Engineer: What is the target?

Analyst: An SRPBCC family protein from a Chloroflexota bacterium. The site spans several strands and neighboring loops and helices, mixing hydrophobic and charged side chains.

Engineer: The target sequence is: MPLIERHIRIEAPIRQVWAVLADVPGQPRWMRDLVRVRLVGDGPLGVGSRAIGDVEMFGFSQSDPIEVIAFEPPYRYAIEHLGAFRGSGEFRLRSVDGEHATHIWWREELRPTAEAVPFAGGLFGLPGLGPLLERLAGLALRWIDPLFQPIFELVFRADLRRLKRLVETGQT

The starting antibody Fv, numbered sequentially along each chain, is: VH: EVQLVQSGAEVKKPGSSVKVSCKASGYTFTNYAIHWVRQAPGQSLEWIGYIFKEPAIADYNQKFKNRATLTVDNPTNTAYMELSSLRSEDTAFYYCVNFDIGPDYWGQGTLVTVSS VL: DIQLTQSPSTLSASVGDRVTITCRASESISYHNNNYLTWFQQKPGKAPKLLMYAYRNLASGVPSRFSGSGSGTEFTLTISSLQPDDFATYYCQQESPRSISFGQGTKVEVK

Computed backbone of the complex, before any changes:
């Protein structure tokens, strides 16, 4: 089961970092593979809010429905993944250096389900195996589950660097 | 190839309800949403809402949120749109649509006629 | 909600003409420098057909005489040399984080 934990220091006050990080529909500005976010309902973002993120990698796409399970400005934002990948994701922010900088802790649990199998075919350069892997989903998950770990590690590290650049310079 | 096949035309009285089905084949919908769109004869398109199949997550155009109910039946790969408290202005073709990043897929449409 | 207004509502043209259809949004639909605007073509008695997505990308099988441009609140669909198969009604559509809406349509008809 992929479990990713990353830390980064951003040279900006916590509320400035929070304003970018917790703008859920704006997350495509720094999450490279997130194409768009749709919000469910019309209320303000908070615990129980749902959204659907559309992810695209290597010409393959997957929707990632999520539910907000913690929303504590400017310190904590957490979600549950409800779709092809299951688990939770969490950001915790802390002021450092007398409020001149912010430390971010990011943890993601992303357990693939059978619905992730066609997406994995595109990610691992095996586009002809998608239909076969769908038929053999239970067996396919055992072989491809550990392969997601290095992919997600690379993606999330790059995303945090883009977030840092976006907050510190206004550019990605 | 993905195909969306809808139920047949319906004639309904004002105040009743209609339930239109949309069966998908050639593709699983657990990873994507099914949208519902209607078009009155000679008029523009109007978005009703969508349902994401698994987990079942529905969202609606504000105009319809008190009258429309979107559901799915996973074993049969079928989505449903139910519209209640029908009025004559609800007479339209109702489409199910998969709006994907790639090609989109439209059902053939279901004519719902509301008359007394 | 974001309202889309198309102009003109009806356009009379001949084969070979250059045709331009405008779609104007009531507020910017640019999000992270992406414009989530889609064009559909609809012929009488048929469901709409995807013509163009992300304001400028042709759908599979759509001829290169179709092109799209725009940003923010104003988008255009252009047919460089109208063909007999192009007489139809065209709709724009936007997708924002909270809503989907359609333009009222532009009918392109024989002059």
């Amino acid at each position: 089961m992929p479990l990713i934990e990353r830390h980064i220091r951003i040279e900006a006050p916590i509320r400035q970092v929070w304003a970018v990080l917790a703008d859920v529909p704006g997350q495509p500005r720094w999450m490279r593979d997130l194409v768009r976010v749709r919000l469910v309902g019309d209320g303000p973002l908070g615990v129980g809010s749902r959204a659907i993120g559309d992810v695209e990698m290597f010409g393959f796409s997957q929707s990632d429905p999520i539910e907000v399970i913690a929303f504590e400005p400017p310190y904590r934002y957490a979600i549950e993944h409800l779709g092809a990948f299951r688990g939770s994701g969490e950001f915790r922010l802390r002021s450092v250096d007398g409020e001149h900088a912010t430390h971010i802790w990011w943890r993601e649990e992303l357990r693939p389900t059978a619905e992730a199998v066609p997406f994995a075919g595109g990610l691992f350069g095996l586009p002809g195996l998608g239909p076969l892997l769908e038929r053999l989903a239970g067996l396919a998950l055992r072989w491809i589950d550990p392969l997601f770990q290095p992919i997600f590690e690379l993606v999330f590290r790059a995303d945090l660097r883009r977030l840092k650049r976006l907050v510190e310079t206004g550019q990605t | 190839e993905v195909q969306l096949v809808q139920s047949g035309a319906e004639v309904k009285k004002p105040g009743s309800s209609v339930k239109v089905s949309c069966k998908a084949s050639g593709y699983t919908f657990t990873n994507y949403a099914i949208h519902w769109v209607r078009q009155a004869p000679g008029q523009s398109l109007e978005w009703i809402g969508y349902i994401f199949k698994e987990p079942a997550i529905a969202d609606y155009n504000q105009k319809f949120k008190n009258r429309a109910t979107l559901t799915v039946d996973n074993p049969t790969n079928t989505a449903y749109m139910e519209l209640s408290s029908l009025r004559s202005e609800d007479t339209a073709f109702y489409y199910c649509v998969n709006f994907d990043i790639g090609p989109d897929y439209w059902g053939q449409g279901t004519l719902v006629t509301v008359s007394s | 909600d974001i309202q889309l207004t198309q102009s003109p509502s009806t356009l009379s043209a001949s084969v070979g003409d250059r045709v331009t259809i405008t779609c104007r949004a009531s507020e910017s639909i640019s999000y992270h420098n992406n414009n989530y605007l889609t064009w559909f073509q609809q012929k009488p008695g048929k469901a709409p057909k995807l013509l163009m997505y992300a304001y400028r990308n042709l759908a599979s099988g759509v001829p290169s005489r179709f092109s799209g441009s725009g940003s923010g609140t104003e988008f255009t669909l252009t047919i460089s040399s109208l063909q007999p198969d192009d007489f139809a009604t065209y709709y724009c559509q936007q997708e924002s984080p909270r809503s989907i809406s359609f333009g009222q349509g532009t009918k392109v008809e024989v002059k």

Analyst: Every structure and binding outcome here comes from computation, not measurement.

Engineer: What happens with heavy N31H/F52R?

Analyst: Heavy Asn31 hydrogen-bonds to target Ser63 through backbone, and heavy Phe52 rests against target Ile52, Ser63 and Pro65. Predicted binding is far weaker, with no reliable placement. Arginine may suit that largely nonpolar patch poorly.

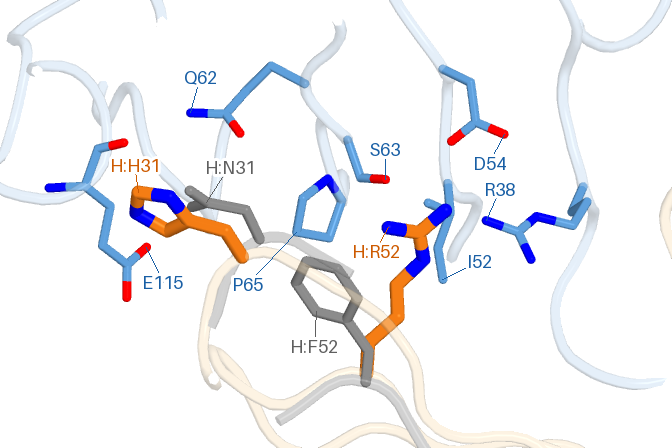
Heavy N31H/F52R overlaid on the earlier pose near target Ile52, Ser63 and Pro65, with old side chains gray, new ones orange and target residues blue. Only one of the repeated predictions is pictured each time, with dashes for its possible hydrogen bonds; the text follows the consensus of the predictions, so the two can differ.

Engineer: And heavy F52L/D100E?

Analyst: Phe52 changes again, along with Asp100, which has no persistent contact. This scores far below the working design, and its pose is uncertain. Leucine may lack the ring's breadth, though Glu100 could also matter.

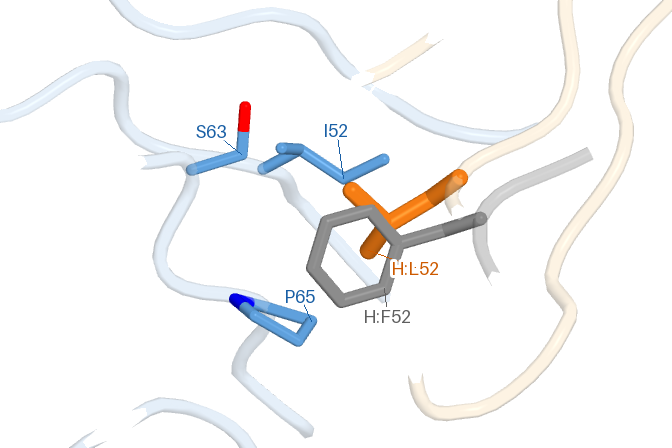
Heavy F52L beside target Ile52, Ser63 and Pro65.

Engineer: What about heavy N31Q/P55N?

Analyst: Asn31 bonds to target Ser63, while Pro55 touches target Leu82. Predicted binding is sharply reduced, leaving no trustworthy pose. Losing proline may loosen heavy CDR2.

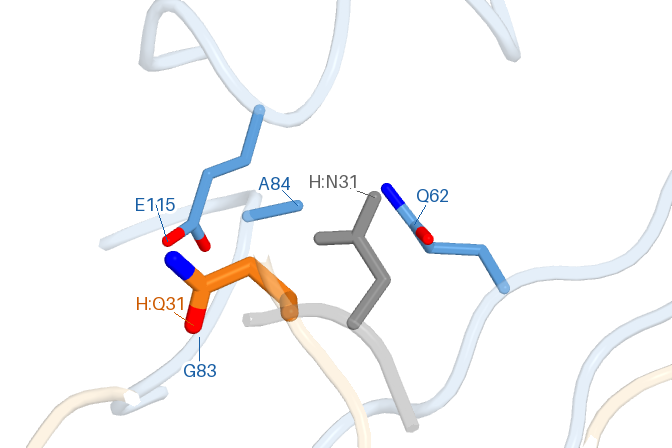
Heavy N31Q overlaid on the earlier pose near target Gln62 and Glu115.

Engineer: Heavy T30G with light P97E?

Analyst: Thr30 contacts target Glu115. Pro97 lies against target Pro25 and Leu39, sharing a backbone hydrogen bond with the latter. The candidate comes out far behind in the prediction, without a settled pose. Glutamate plausibly fits those hydrophobic neighbors badly.

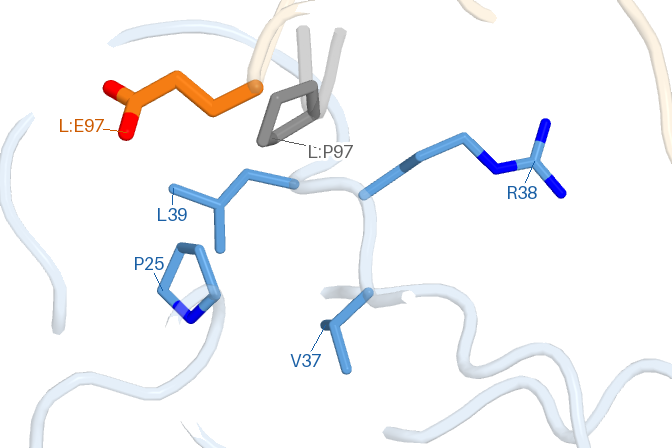
Light P97E near target Pro25 and Leu39.

Engineer: How does heavy Y50R/D59G/D100K fare?

Analyst: Tyr50 covers target Ile52, Asp59 touches target Val40 and bonds to the Gly41 backbone, and Asp100 has no lasting partner. Predicted binding is much weaker, and placement is unclear. Shifting toward positive charge near the target's arginines may hurt.

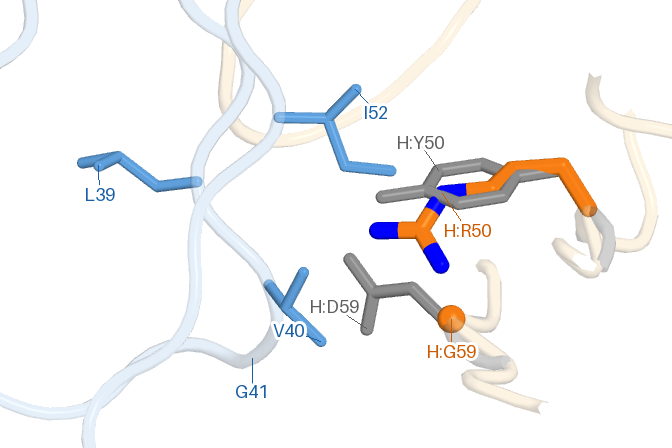
Heavy Y50R/D59G overlaid on the earlier pose near target Val40, Gly41 and Ile52.

Engineer: And heavy Y50S with light Y31P/P97L?

Analyst: The original residues meet target Ile52, Pro25 and the Pro25–Leu39 patch, respectively. This scores far below the working design, with no dependable pose. Removing two aromatic rings and shifting a proline probably disturbs both packing and loop shape.

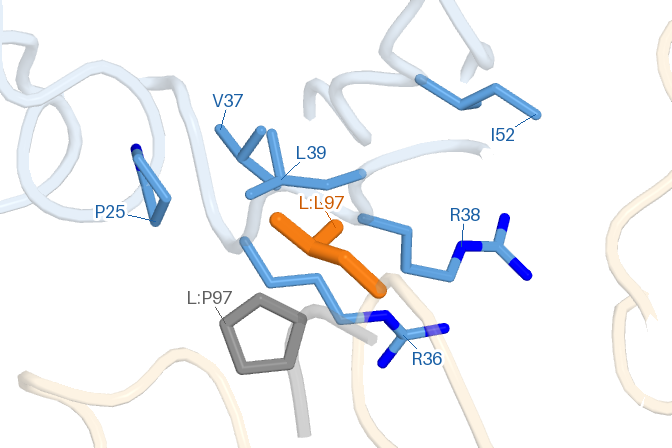
Light P97L overlaid on the earlier pose near target Pro25 and Leu39.

Engineer: What does heavy F52M/I57L do?

Analyst: It replaces the ring over target Ser63 and Pro65 and the isoleucine against target Val40. Predicted binding is greatly reduced, and docking is uncertain. Both replacements are hydrophobic, so shape seems to matter too.

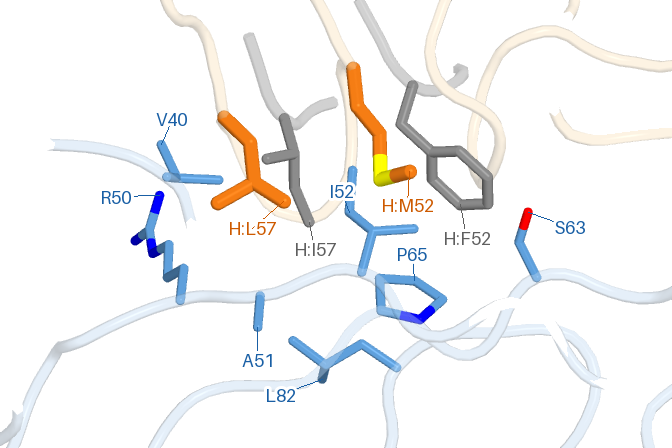
Heavy F52M/I57L near target Val40, Ile52 and Pro65.

Engineer: Heavy Y32N/Y50R with light Y36F?

Analyst: Heavy Tyr32 grazes target Ser61, and Tyr50 meets target Ile52. Light Tyr36 leans on target Arg36 and bonds to the Val35 backbone. The prediction puts this far behind, with no convincing pose. Arg50 may be repelled by target Arg38, but its effect is not isolated.

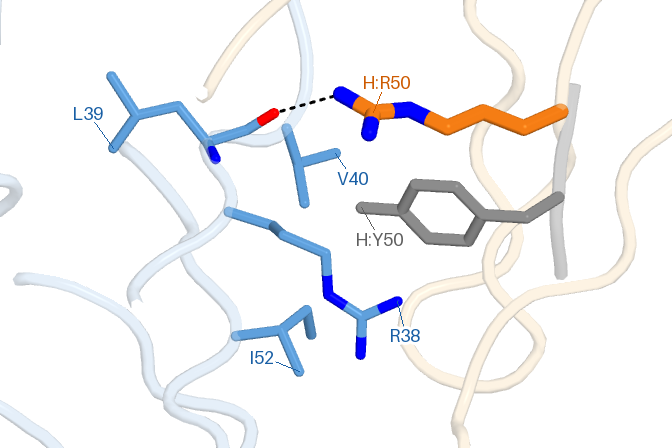
Heavy Y50R near target Arg38 and Ile52.

Engineer: What about heavy Y32F with light Y36M?

Analyst: Those same tyrosines sit by target Ser61 and by Val35 and Arg36, respectively. Predicted binding is essentially unchanged, so the working design stays. Phe32 presses against Ser61, and Met36 keeps the Arg36 contact but loses the hydrogen bond. Heavy Phe99 gains a backbone bond with target Arg36, and heavy Ile101 reaches target Val35 and Asp54, perhaps compensating.

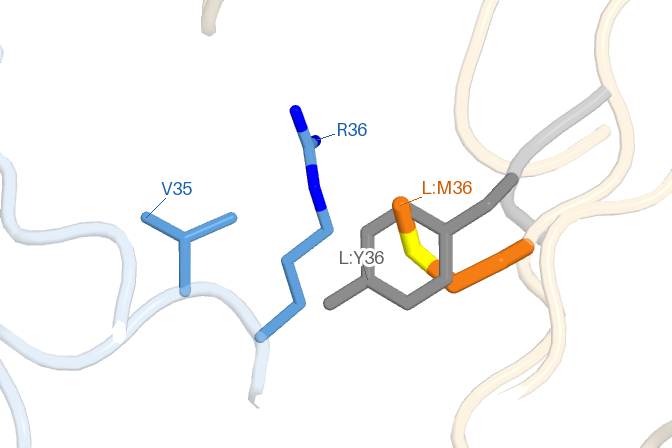
Light Y36M beside target Val35 and Arg36.

Engineer: And heavy Y50V/F52L/E54H?

Analyst: Both rings contact target Ile52, while Glu54 only brushes target Leu82, Gly83, Arg86 and Glu115. Predicted binding is far weaker, with the pose unresolved. Smaller side chains may leave Ile52 poorly covered.

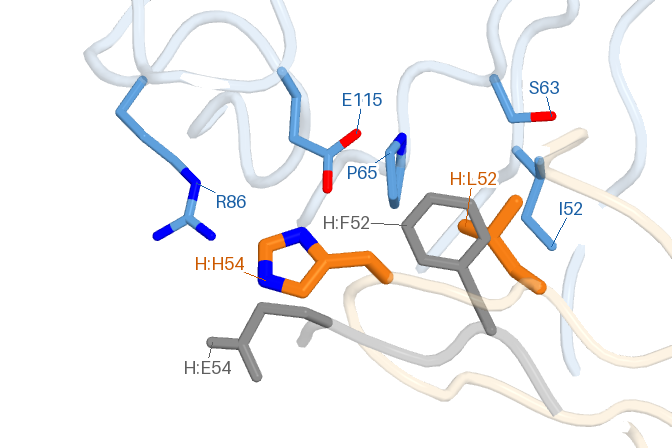
Heavy F52L/E54H near target Ile52, Pro65, Arg86 and Glu115.

Engineer: How about heavy A33V with light H32Y?

Analyst: Ala33 skims target Arg38, and His32 contacts target Arg29. Predicted binding is improved, making this the working design. Light Tyr32 lies against target Pro25 and Gly26, while Val33 makes only glancing contacts. Heavy Tyr32 closes on target Ser61, heavy Tyr50 gains target Arg38, and heavy Asn31 bonds backbone-to-backbone with target Ser63, though heavy Phe52 loses target Ile52. Tyrosine against proline is a plausible benefit, but either mutation could contribute.

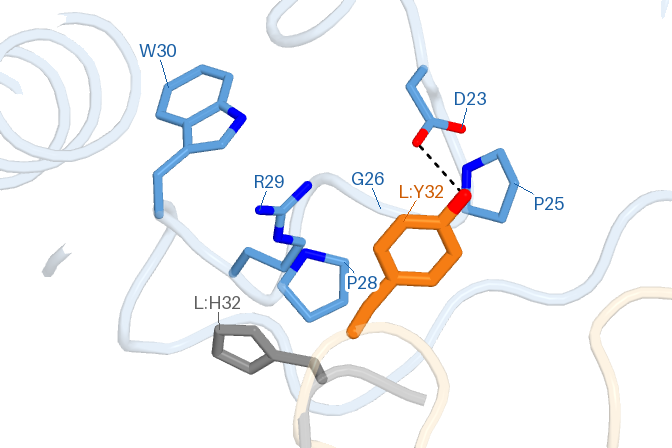
Light H32Y near target Asp23, Pro25, Gly26 and Arg29.

Engineer: From there, heavy F52L/I57V with light Y32A?

Analyst: Phe52 now touches target Ser63 and Pro65, Ile57 touches target Val40 and Arg50, and Tyr32 covers target Pro25 and Gly26. This scores far below the working design and cannot be placed reliably. All three side chains shrink, probably sacrificing packing.

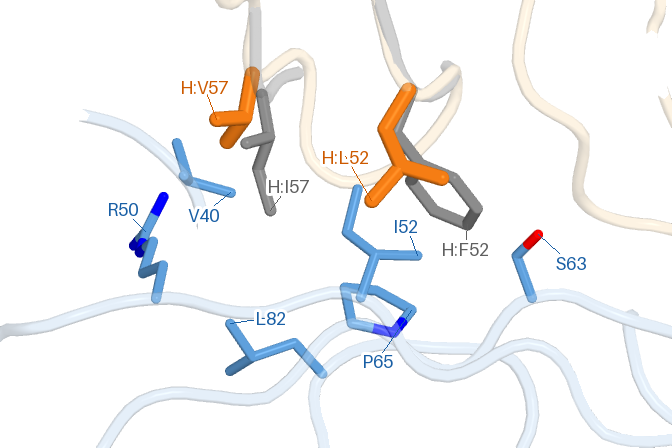
Heavy F52L/I57V overlaid on the earlier pose near target Val40, Arg50 and Pro65.

Engineer: And heavy Y32H/F99E?

Analyst: Tyr32 rests on target Ser61 and bonds to its backbone, while Phe99 hardly reaches target Arg36. The candidate comes out ahead in the prediction and becomes the working design. His32 touches and hydrogen-bonds to Ser61, Glu99 forms salt bridges with target Arg36 and Arg38, and heavy Val33 meets Arg38. Charge pairing may outweigh losing heavy Ile101's contact with target Val35 and light Glu95's bridge to Arg38.

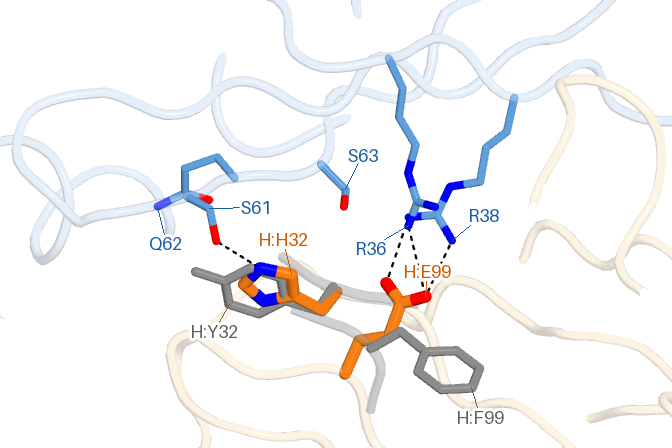
Heavy Y32H/F99E beside target Arg36, Arg38 and Ser61.

Engineer: What about heavy E54K/D59H/G102R?

Analyst: Glu54 grazes target Leu82, Asp59 contacts target Val40 and the Gly41 backbone, and Gly102 has no regular partner. Predicted binding is stronger, so these are kept. Lys54 forms a salt bridge with target Glu115, and Arg102 with target Glu56. His59 preserves aspartate's contacts and fits closer against Gly41. The lost Ile101 and Glu95 contacts return, while Val33's fades. The new charge pairs probably help, although none is tested alone.

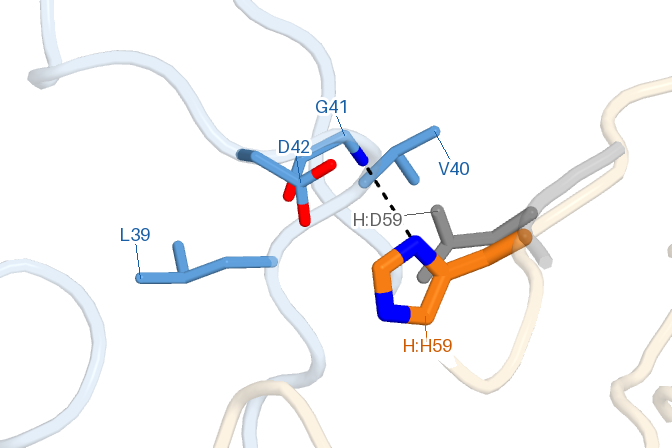
Heavy D59H beside target Val40 and Gly41.

Engineer: Which design is best overall?

Analyst: That one, combining heavy Y32H/A33V/E54K/D59H/F99E/G102R with light H32Y. Its predicted binding is far stronger than the start's, with a confidently modelled interface.

Its sequence is: VH: EVQLVQSGAEVKKPGSSVKVSCKASGYTFTNHVIHWVRQAPGQSLEWIGYIFKKPAIAHYNQKFKNRATLTVDNPTNTAYMELSSLRSEDTAFYYCVNEDIRPDYWGQGTLVTVSS VL: DIQLTQSPSTLSASVGDRVTITCRASESISYYNNNYLTWFQQKPGKAPKLLMYAYRNLASGVPSRFSGSGSGTEFTLTISSLQPDDFATYYCQQESPRSISFGQGTKVEVK

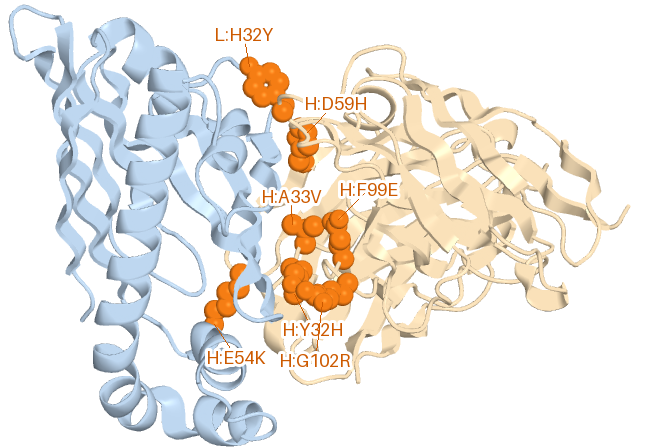
The final complex, with target pale blue, binder pale orange and mutated side chains as orange spheres.

Engineer: So what does this target want?

Analyst: The predictions favor locally matched charges: acids at heavy 99 and light 95 for target Arg36 and Arg38, and bases at heavy 54 and 102 for target Glu115 and Glu56. They favor aromatics at heavy 50 and 52 over target Ile52 and Pro65, and at light 32 over target Pro25. Heavy Pro55, heavy Ile57 and light Pro97 supply hydrophobic contacts with target Leu82, Val40 and Leu39. Heavy Asn31 and His32 hydrogen-bond to target Ser63 and Ser61, while heavy His59 and light Arg98 hold the target's Gly41 loop.

Avoid replacing heavy Tyr50, heavy Phe52 or light Pro97. Every candidate that does so falls far behind in the prediction, though always alongside other mutations.